How can an antibody cover exposed leucines and a valine while also satisfying the charged side chains around them? That is the problem posed by this site on Down syndrome cell adhesion molecule-like protein Dscam2, from Entelegynae spiders, where loops and strands mix hydrophobic, acidic and basic residues. Every structure and outcome here is computed, and none rests on a binding measurement.

Target sequence: MLLRGPKFTLEPPPKVQFSNSSGTAIPCAADGRPTPVITWMKNEGQVIQDILGLRHVRHDGSLVFSPFSPDEYRADIHAATYRCIATNSVGAIASRDINVRASK

Starting antibody Fv: VH: QITLKESGPTLVKPTQTLTLTCTVSGFSLSKRAVNWIRQPPGKALEWLGVIWFDDDTEYNAAFMSRLTITKDNSKNQVVLTMNNMDPVDTATYYCARFKQLGDSPALDYWGQGTLVTVSS VL: DIQMTQSPSSLSASVGDRVTITCKASQDIYSKLAWYQQKPGKAPKLLIYDAKKLHTGVPDRFSGSGYGTDFTFTISSLQPEDIATYFCQQLLGLPLTFGQGTKLEIK

Predicted structure:
């Protein structure tokens, strides 16, 4: 059985801008043996948790920002730097920094 | 004015498939997630699942083998389909929307609910 | 799954009494907790979101407090119209889970 550490097959772009009316999804995918698990963190080293109805991680590993009204804006969510982490039993890799900015 | 309203059959026989429709008004399904929740008589509320703005879904693991949630944004309708109904599935079924309030989401608007009885 | 344990399961109090209901989460849910009122035969109504903030139109005799795992819901002076079942709900993660409810009766 051949084990292989994670390698990104779809690494997120360094800048993501989206409108509050549309939301966005930021894809992240990796290959390896065993298949890597995708998680996300803020560049301060915080592993992010879902904020239901605002920001969540989809089953395919994408980080999803839901559409939101102006009273739902959060600078710590909508104007923050993120990284995608791919992990398996062999090792872990981190994506480039992703600067996320929602426009009002 | 934000409203949600559940509609569908009130009596279902064991093994039949339940289909319920949640019709919404005052907000867009392309922007807001809608949840299905049920309440058996005299018992606690149980979350069944959610459909997100982009049609992605999440289901309670206890029901996911027999549960499907779909929607049609242009018709303002969210549809719950639940296969192989059993008398223990007798409950009032609600739809409710997510809204971010403060640092947490909440289910800020609920439908009036519809009682579904499963019996011979 | 996050379990919500609510106490007491029922209580009876007089008009004007201070009423307290507690809710305990099986893990840290931060402030991701809501309180609902459900009158007989009616849909739940949101009272308190984000553990402690009053939803629009909710009388200020209702309040909430807590952070982490232990949460409290209070009615400062019970009114006759407050006959209902009250329950908490965590909104940190899916599946969404609810306390079993507290049935409140007026004596």
């Amino acid at each position: 059985m051949l084990l292989r550490g994670p390698k990104f097959t779809l690494e997120p772009p360094p800048k993501v801008q989206f409108s509050n009316s549309s939301g966005t999804a930021i894809p992240c995918a990796a290959d390896g043996r065993p298949t890597p698990v995708i998680t996300w963190m803020k560049n301060e080293g915080q592993v992010i948790q879902d904020i239901l109805g605002l920001r969540h991680v989809r089953h395919d590993g994408s980080l999803v920002f839901s559409p939101f009204s102006p009273d739902e804006y959060r600078a710590d969510i909508h104007a923050a730097t993120y990284r995608c982490i791919a992990t398996n039993s062999v090792g872990a890799i981190a994506s480039r920094d992703i600067n996320v900015r929602a426009s009002k | 004015q934000i409203t949600l309203k559940e509609s569908g059959p009130t009596l279902v026989k064991p093994t039949q498939t339940l289909t319920l429709t949640c019709t919404v008004s005052g907000f867009s399904l392309s922007k807001r997630a809608v949840n299905w929740i049920r309440q058996p008589p005299g018992k606690a509320l149980e979350w069944l699942g959610v459909i997100w703005f982009d049609d992605d879904t999440e289901y309670n693991a206890a029901f996911m083998s027999r549960l499907t949630i779909t929607k049609d944004n242009s018709k303002n309708q969210v549809v719950l389909t639940m296969n192989n109904m059993d008398p223990v599935d007798t409950a009032t079924y609600y739809c409710a929307r997510f809204k971010q309030l403060g640092d947490s989401p909440a289910l800020d608007y609920w439908g009036q609910g519809t009682l579904v009885t499963v019996s011979s | 799954d996050i379990q919500m344990t609510q106490s007491p399961s029922s209580l009876s109090a007089s008009v004007g009494d201070r009423v307290t209901i507690t809710c305990k989460a099986s893990q840290d849910i931060y402030s991701k907790l809501a309180w609902y009122q459900q009158k007989p035969g009616k849909a739940p109504k949101l009272l308190i979101y984000d553990a402690k903030k009053l939803h629009t139109g909710v009388p200020d005799r209702f309040s909430g407090s807590g952070y982490g795992t232990d949460f409290t819901f209070t009615i400062s002076s019970l009114q006759p119209e407050d006959i209902a079942t009250y329950f908490c709900q965590q909104l940190l993660g899916l599946p969404l889970t609810f306390g079993q409810g507290t049935k409140l009766e007026i004596k």

Numbering is sequential along each chain. Antibody residues are marked heavy or light, and each candidate is compared with the incumbent, the best design so far.

Light Leu94, in CDR-L3, rests against target Leu52. What does L94D do? The candidate comes out far behind in the prediction, with no reliable binding pose. A carboxylate is probably costly to strip of water beside a leucine.

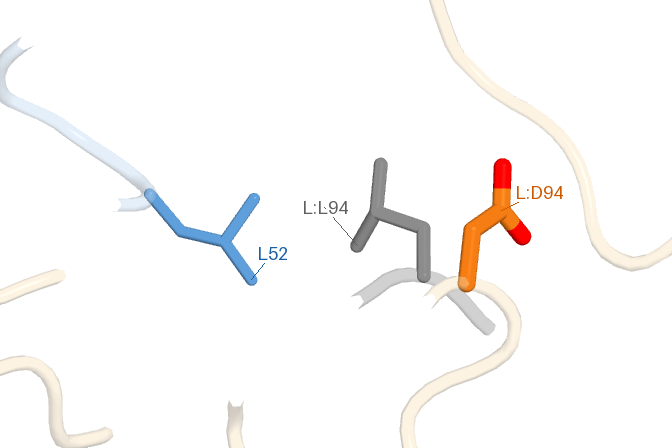
Light L94D is overlaid on the earlier pose near target Leu52, with the old side chain gray, the new one orange and the target blue. Here and below, any dashes link polar atoms that lie close in one sampled model; a bond that most other predictions lack is treated as absent in the text.

Heavy Gly102, in CDR-H3, only grazes target Arg74. How does G102S fare? The calculation strongly disfavors it and cannot place the antibody with confidence. So slight a contact does not explain this, though the loop may need a backbone shape that glycine adopts most easily.

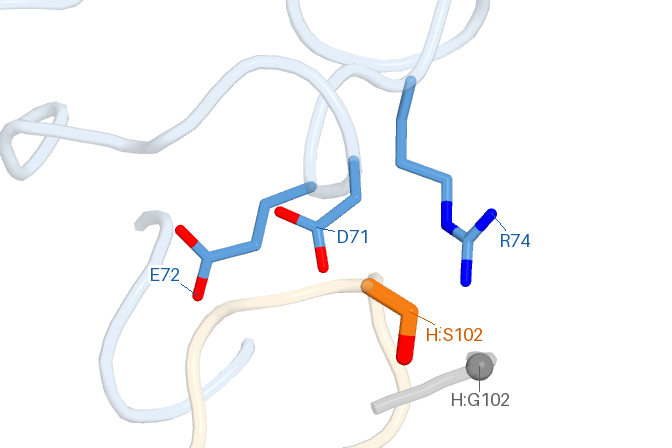
Heavy G102S is overlaid on the earlier pose beside target Asp71, Glu72 and Arg74.

Heavy Gln100 lies against target Leu54 and Glu72, with a backbone hydrogen bond to the latter. What follows from Q100K? It is predicted to impair binding severely, and no dependable pose emerges. Despite the nearby glutamate, a full charge may be poorly tolerated next to the leucine.

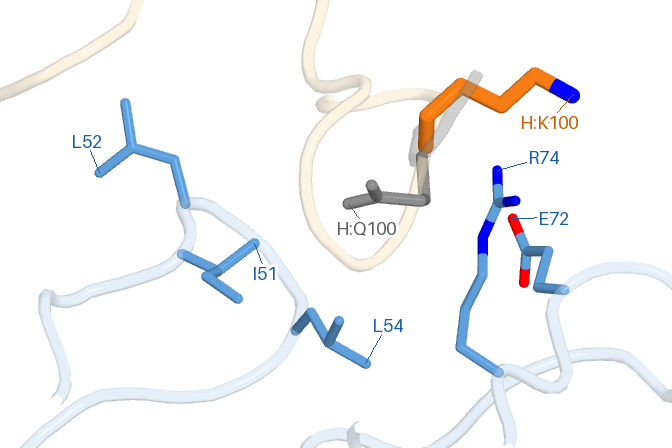
Heavy Q100K is shown with target Leu52, Leu54, Glu72 and Arg74.

In CDR-H2, heavy Asp56 touches target Arg58. Where does D56Y place the design? It comes out ahead in the prediction and becomes the incumbent. The tyrosine lies against target Arg58 and Asp60 and hydrogen-bonds to the Asp60 backbone, so its greater reach plausibly helps. Elsewhere, light Tyr30 gains a hydrogen bond to target Gln49 and heavy Phe53 reaches target Gly23, while heavy Lys99 loses its salt bridges to target Asp71 and Glu72.

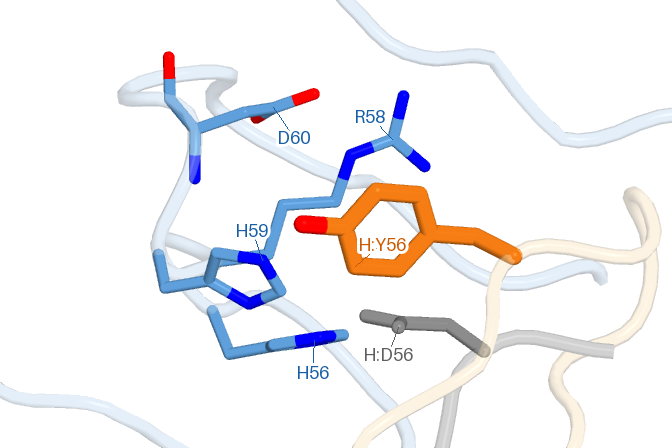
Heavy D56Y is shown with target His56, Arg58, His59 and Asp60.

With heavy Tyr56 now against target Arg58 and Asp60, what comes of Y56R? The change is disfavored by the calculation, and tyrosine stays. Arginine hydrogen-bonds to target His56 instead, and heavy Trp52 loses contact with that histidine. A cation is probably a poorer neighbor for target Arg58 than an aromatic ring is.

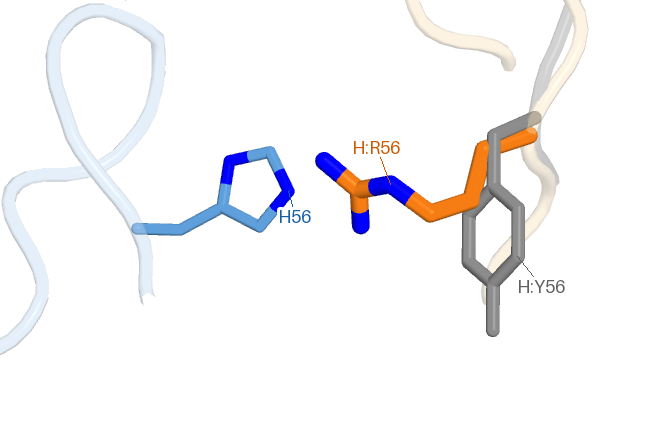
Heavy Y56R appears beside target His56, with the old binder overlaid on the new pose.

Heavy Arg32, in CDR-H1, forms a salt bridge with target Glu72. What is the effect of R32I? The prediction is about level, so the incumbent remains. Isoleucine makes no lasting contact with the target, which suggests that the bridge adds little overall, as is common when water competes for both charges.

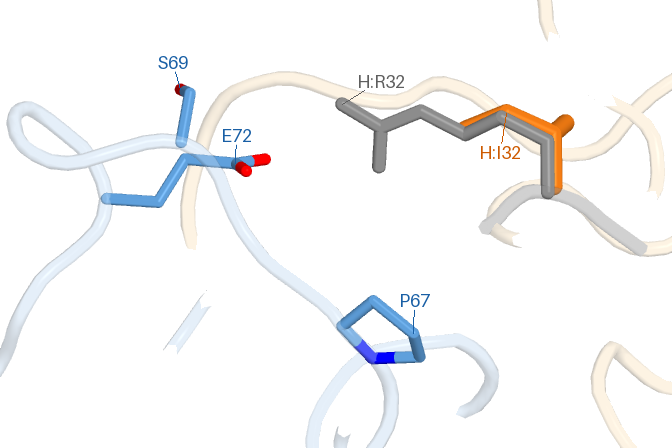
Heavy R32I is shown with target Pro67, Ser69 and Glu72.

Heavy Phe53, in CDR-H2, covers target Gly23, Val64, Ser66 and Pro67. How does F53L compare? It falls far behind in the prediction and yields no trustworthy pose. Leucine is also hydrophobic, so the likely deficit is the breadth and flatness of the ring.

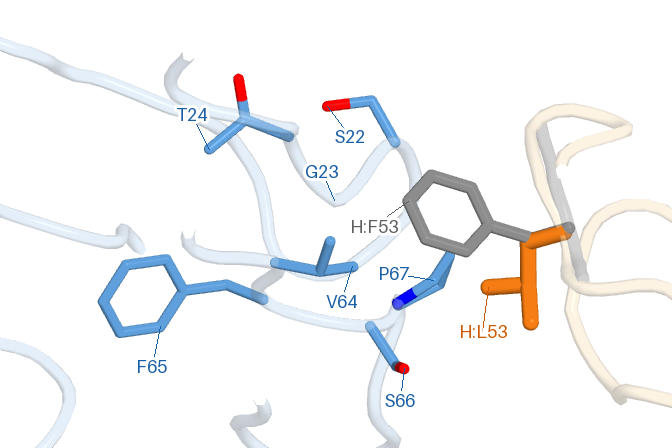
Heavy F53L is overlaid on the earlier pose near target Gly23, Val64, Ser66 and Pro67.

Heavy Pro105, in CDR-H3, sits against target Leu52. What happens with P105S? The calculation favors it, and the serine joins heavy Tyr56 in the incumbent. It still touches target Leu52 and adds a hydrogen bond to that residue's backbone, which proline cannot donate and which may explain the gain. Light Lys32 also bonds to the backbone of target Asp50, and heavy Lys99 regains its bridge to target Glu72, although light Leu94 loses contact with target Leu52.

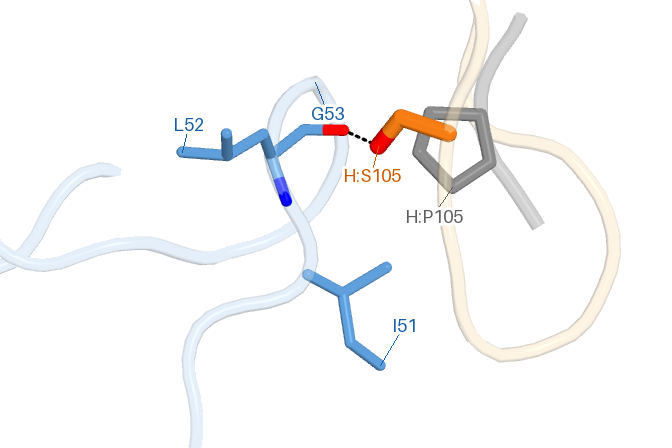
Heavy P105S is shown with target Ile51, Leu52 and Gly53.

In this incumbent, heavy Phe53 spans target Val64, Phe65, Ser66 and Pro67. What does F53T bring? It is predicted to impair binding greatly. Threonine reaches only target Pro67, and heavy Lys31 loses its own contact with that proline. The short side chain seems unable to cover the patch.

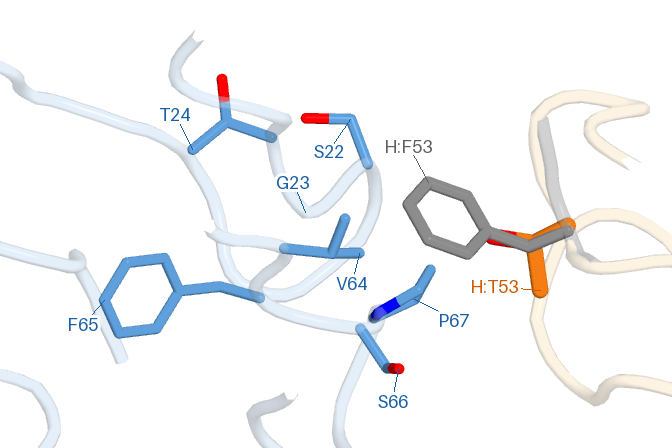
Heavy F53T is shown with target Val64, Phe65, Ser66 and Pro67.

Heavy Phe53 still lies along target Val64 to Pro67. How does F53L fare with heavy Ser105 present? It is strongly disfavored by the calculation, again without a reliable pose. The gain in CDR-H3 apparently cannot make up for the missing ring.

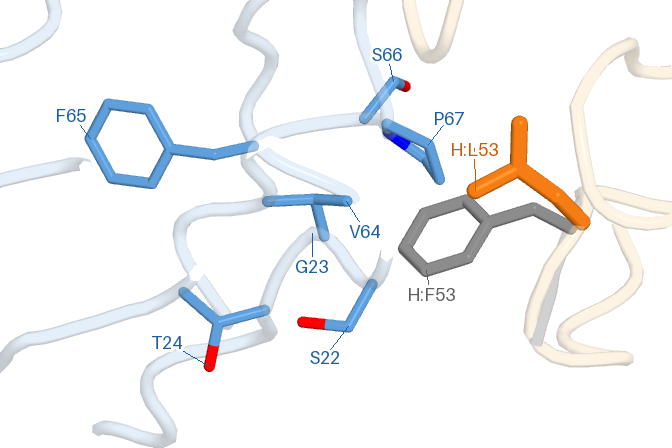
Heavy F53L is overlaid on the earlier pose near target Val64, Phe65, Ser66 and Pro67.

Heavy Glu58 only brushes target His56, Arg58 and His59. Does E58I alter the picture? Predicted binding is essentially unchanged, and the glutamate is kept. Isoleucine finds no stable partner, although light Leu94 returns to target Leu52. The position appears to be peripheral.

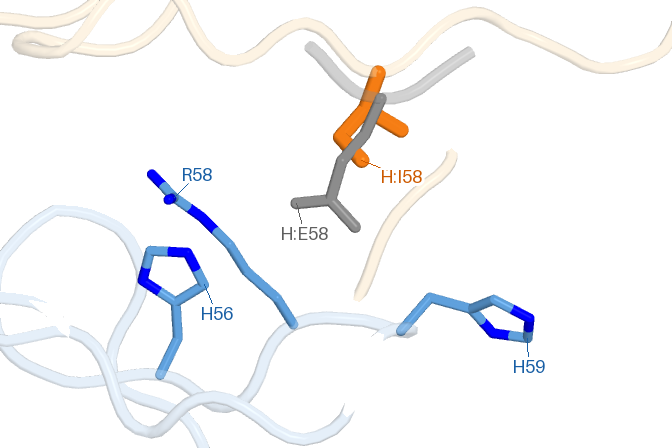
Heavy E58I is shown with target His56, Arg58 and His59.

Light Lys32, in CDR-L1, hydrogen-bonds to the backbone of target Asp50. What does the charge reversal K32E do? This candidate comes out far behind in the prediction. Glutamate loses the bond and scarcely reaches target Gln49, which light Leu92 now touches. A carboxylate cannot donate to a backbone carbonyl, and it may also be repelled by the aspartate.

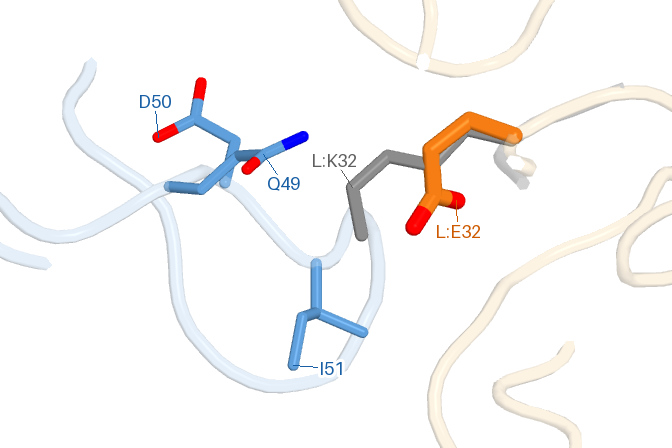
Light K32E is shown with target Gln49, Asp50 and Ile51.

Heavy Ser105 touches target Leu52 and bonds to its backbone. How does S105Q compare? The calculation disfavors it by a wide margin. Glutamine keeps the contact but not the hydrogen bond, and the links from heavy Lys99 to target Glu72 and from light Lys32 to target Asp50 disappear. Polarity alone seems insufficient, and the donor probably has to sit on a short side chain.

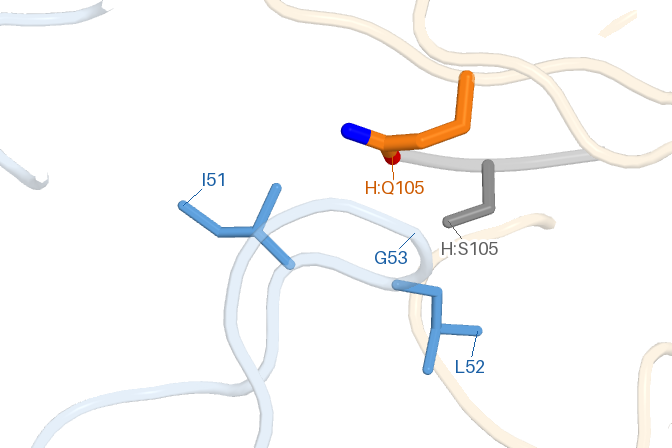
Heavy S105Q is shown with target Ile51, Leu52 and Gly53.

Heavy Gln100 now rests on target Leu54 and hydrogen-bonds to target Glu72. What results from Q100I? It is predicted to improve binding greatly and is carried into the incumbent. Isoleucine fits against target Gly53, Leu54 and Glu72. The hydrogen bond goes, as do the heavy Lys99 bridge to target Glu72 and the packing of heavy Ser105 against target Leu52. Together with the lysine result, this suggests a spot that rewards nonpolar surface more than polar pairing.

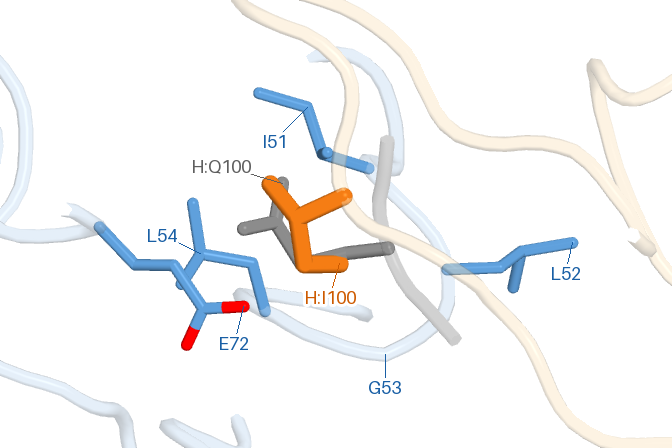
Heavy Q100I is shown with target Gly53, Leu54 and Glu72.

Heavy Phe98, in CDR-H3, presses against target Leu52. Where does F98H land? It comes out far behind in the prediction. Histidine still touches the leucine, and heavy Tyr56 gains contact with target Asp60, but the backbone hydrogen bond from heavy Gly102 to target Arg74 is lost. A polar ring is probably a poor partner for leucine, and it may also unsettle the loop.

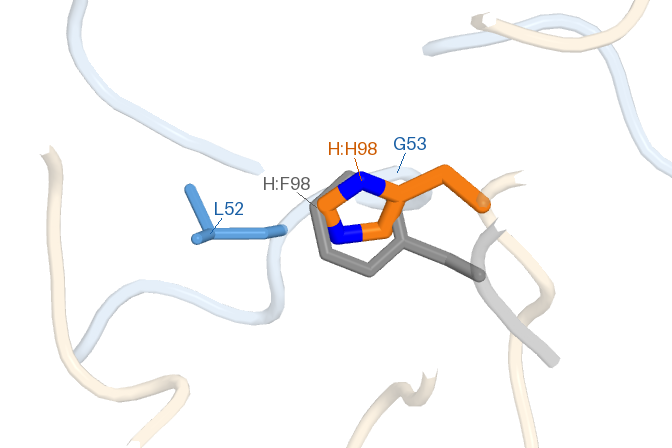
Heavy F98H is shown with target Leu52 and Gly53.

What about F98I, at the same contact between heavy Phe98 and target Leu52? It is disfavored by the calculation, though less severely than histidine. Isoleucine keeps the leucine contact, and heavy Gly102 again loses its bond to target Arg74. Hydrophobicity may limit the damage, while the phenyl ring may support the loop better than either replacement.

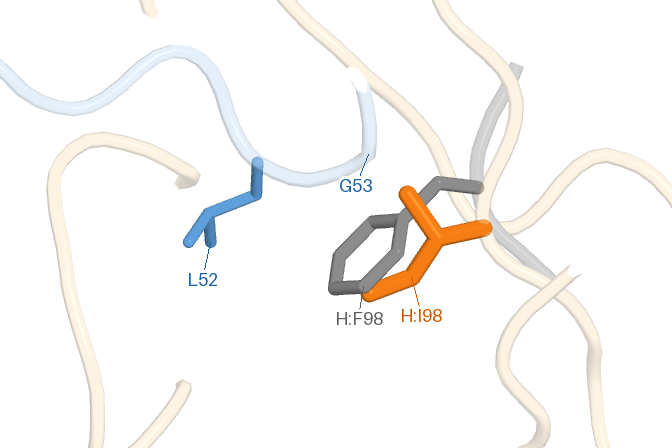
Heavy F98I is shown with target Leu52 and Gly53.

The best design overall carries heavy D56Y/Q100I/P105S with an unchanged light chain. It comes out far ahead of the start in the prediction, with a confidently modelled interface.

Its sequence: VH: QITLKESGPTLVKPTQTLTLTCTVSGFSLSKRAVNWIRQPPGKALEWLGVIWFDDYTEYNAAFMSRLTITKDNSKNQVVLTMNNMDPVDTATYYCARFKILGDSSALDYWGQGTLVTVSS VL: DIQMTQSPSSLSASVGDRVTITCKASQDIYSKLAWYQQKPGKAPKLLIYDAKKLHTGVPDRFSGSGYGTDFTFTISSLQPEDIATYFCQQLLGLPLTFGQGTKLEIK

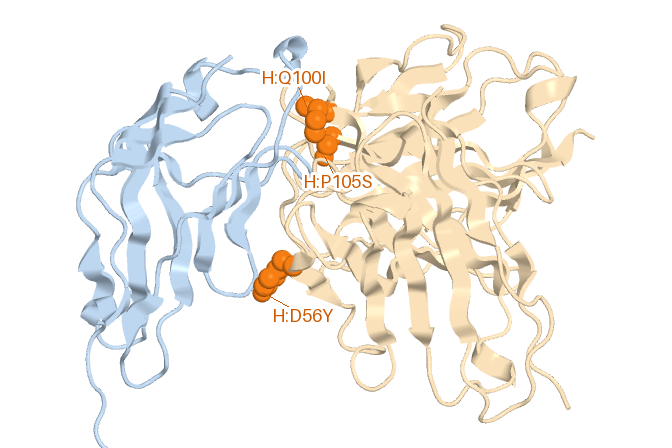
The whole final complex is shown with the target pale blue, the binder pale orange and the side chains changed by heavy D56Y/Q100I/P105S as orange spheres.

The predictions favor a binder that covers target Leu52 to Leu54 with nonpolar side chains, heavy Phe98 and Ile100, while a small donor, heavy Ser105, bonds to that loop's backbone. They favor aromatic rings in CDR-H2, with heavy Phe53 across target Val64, Ser66 and Pro67 and heavy Tyr56 against target Arg58. They also favor keeping heavy Gly102, light Lys32 and light Leu94. Heavy Asp54 and Asp103 pair with target Arg58 and Arg74 in the model, though no candidate tests them, whereas heavy Arg32 and Glu58 each give way to isoleucine with little effect. The calculations argue against new charges or a polar ring beside the target's leucines, smaller side chains in place of the two phenylalanines, arginine at heavy 56, an acid at light 32, and added bulk at heavy Gly102 or Ser105.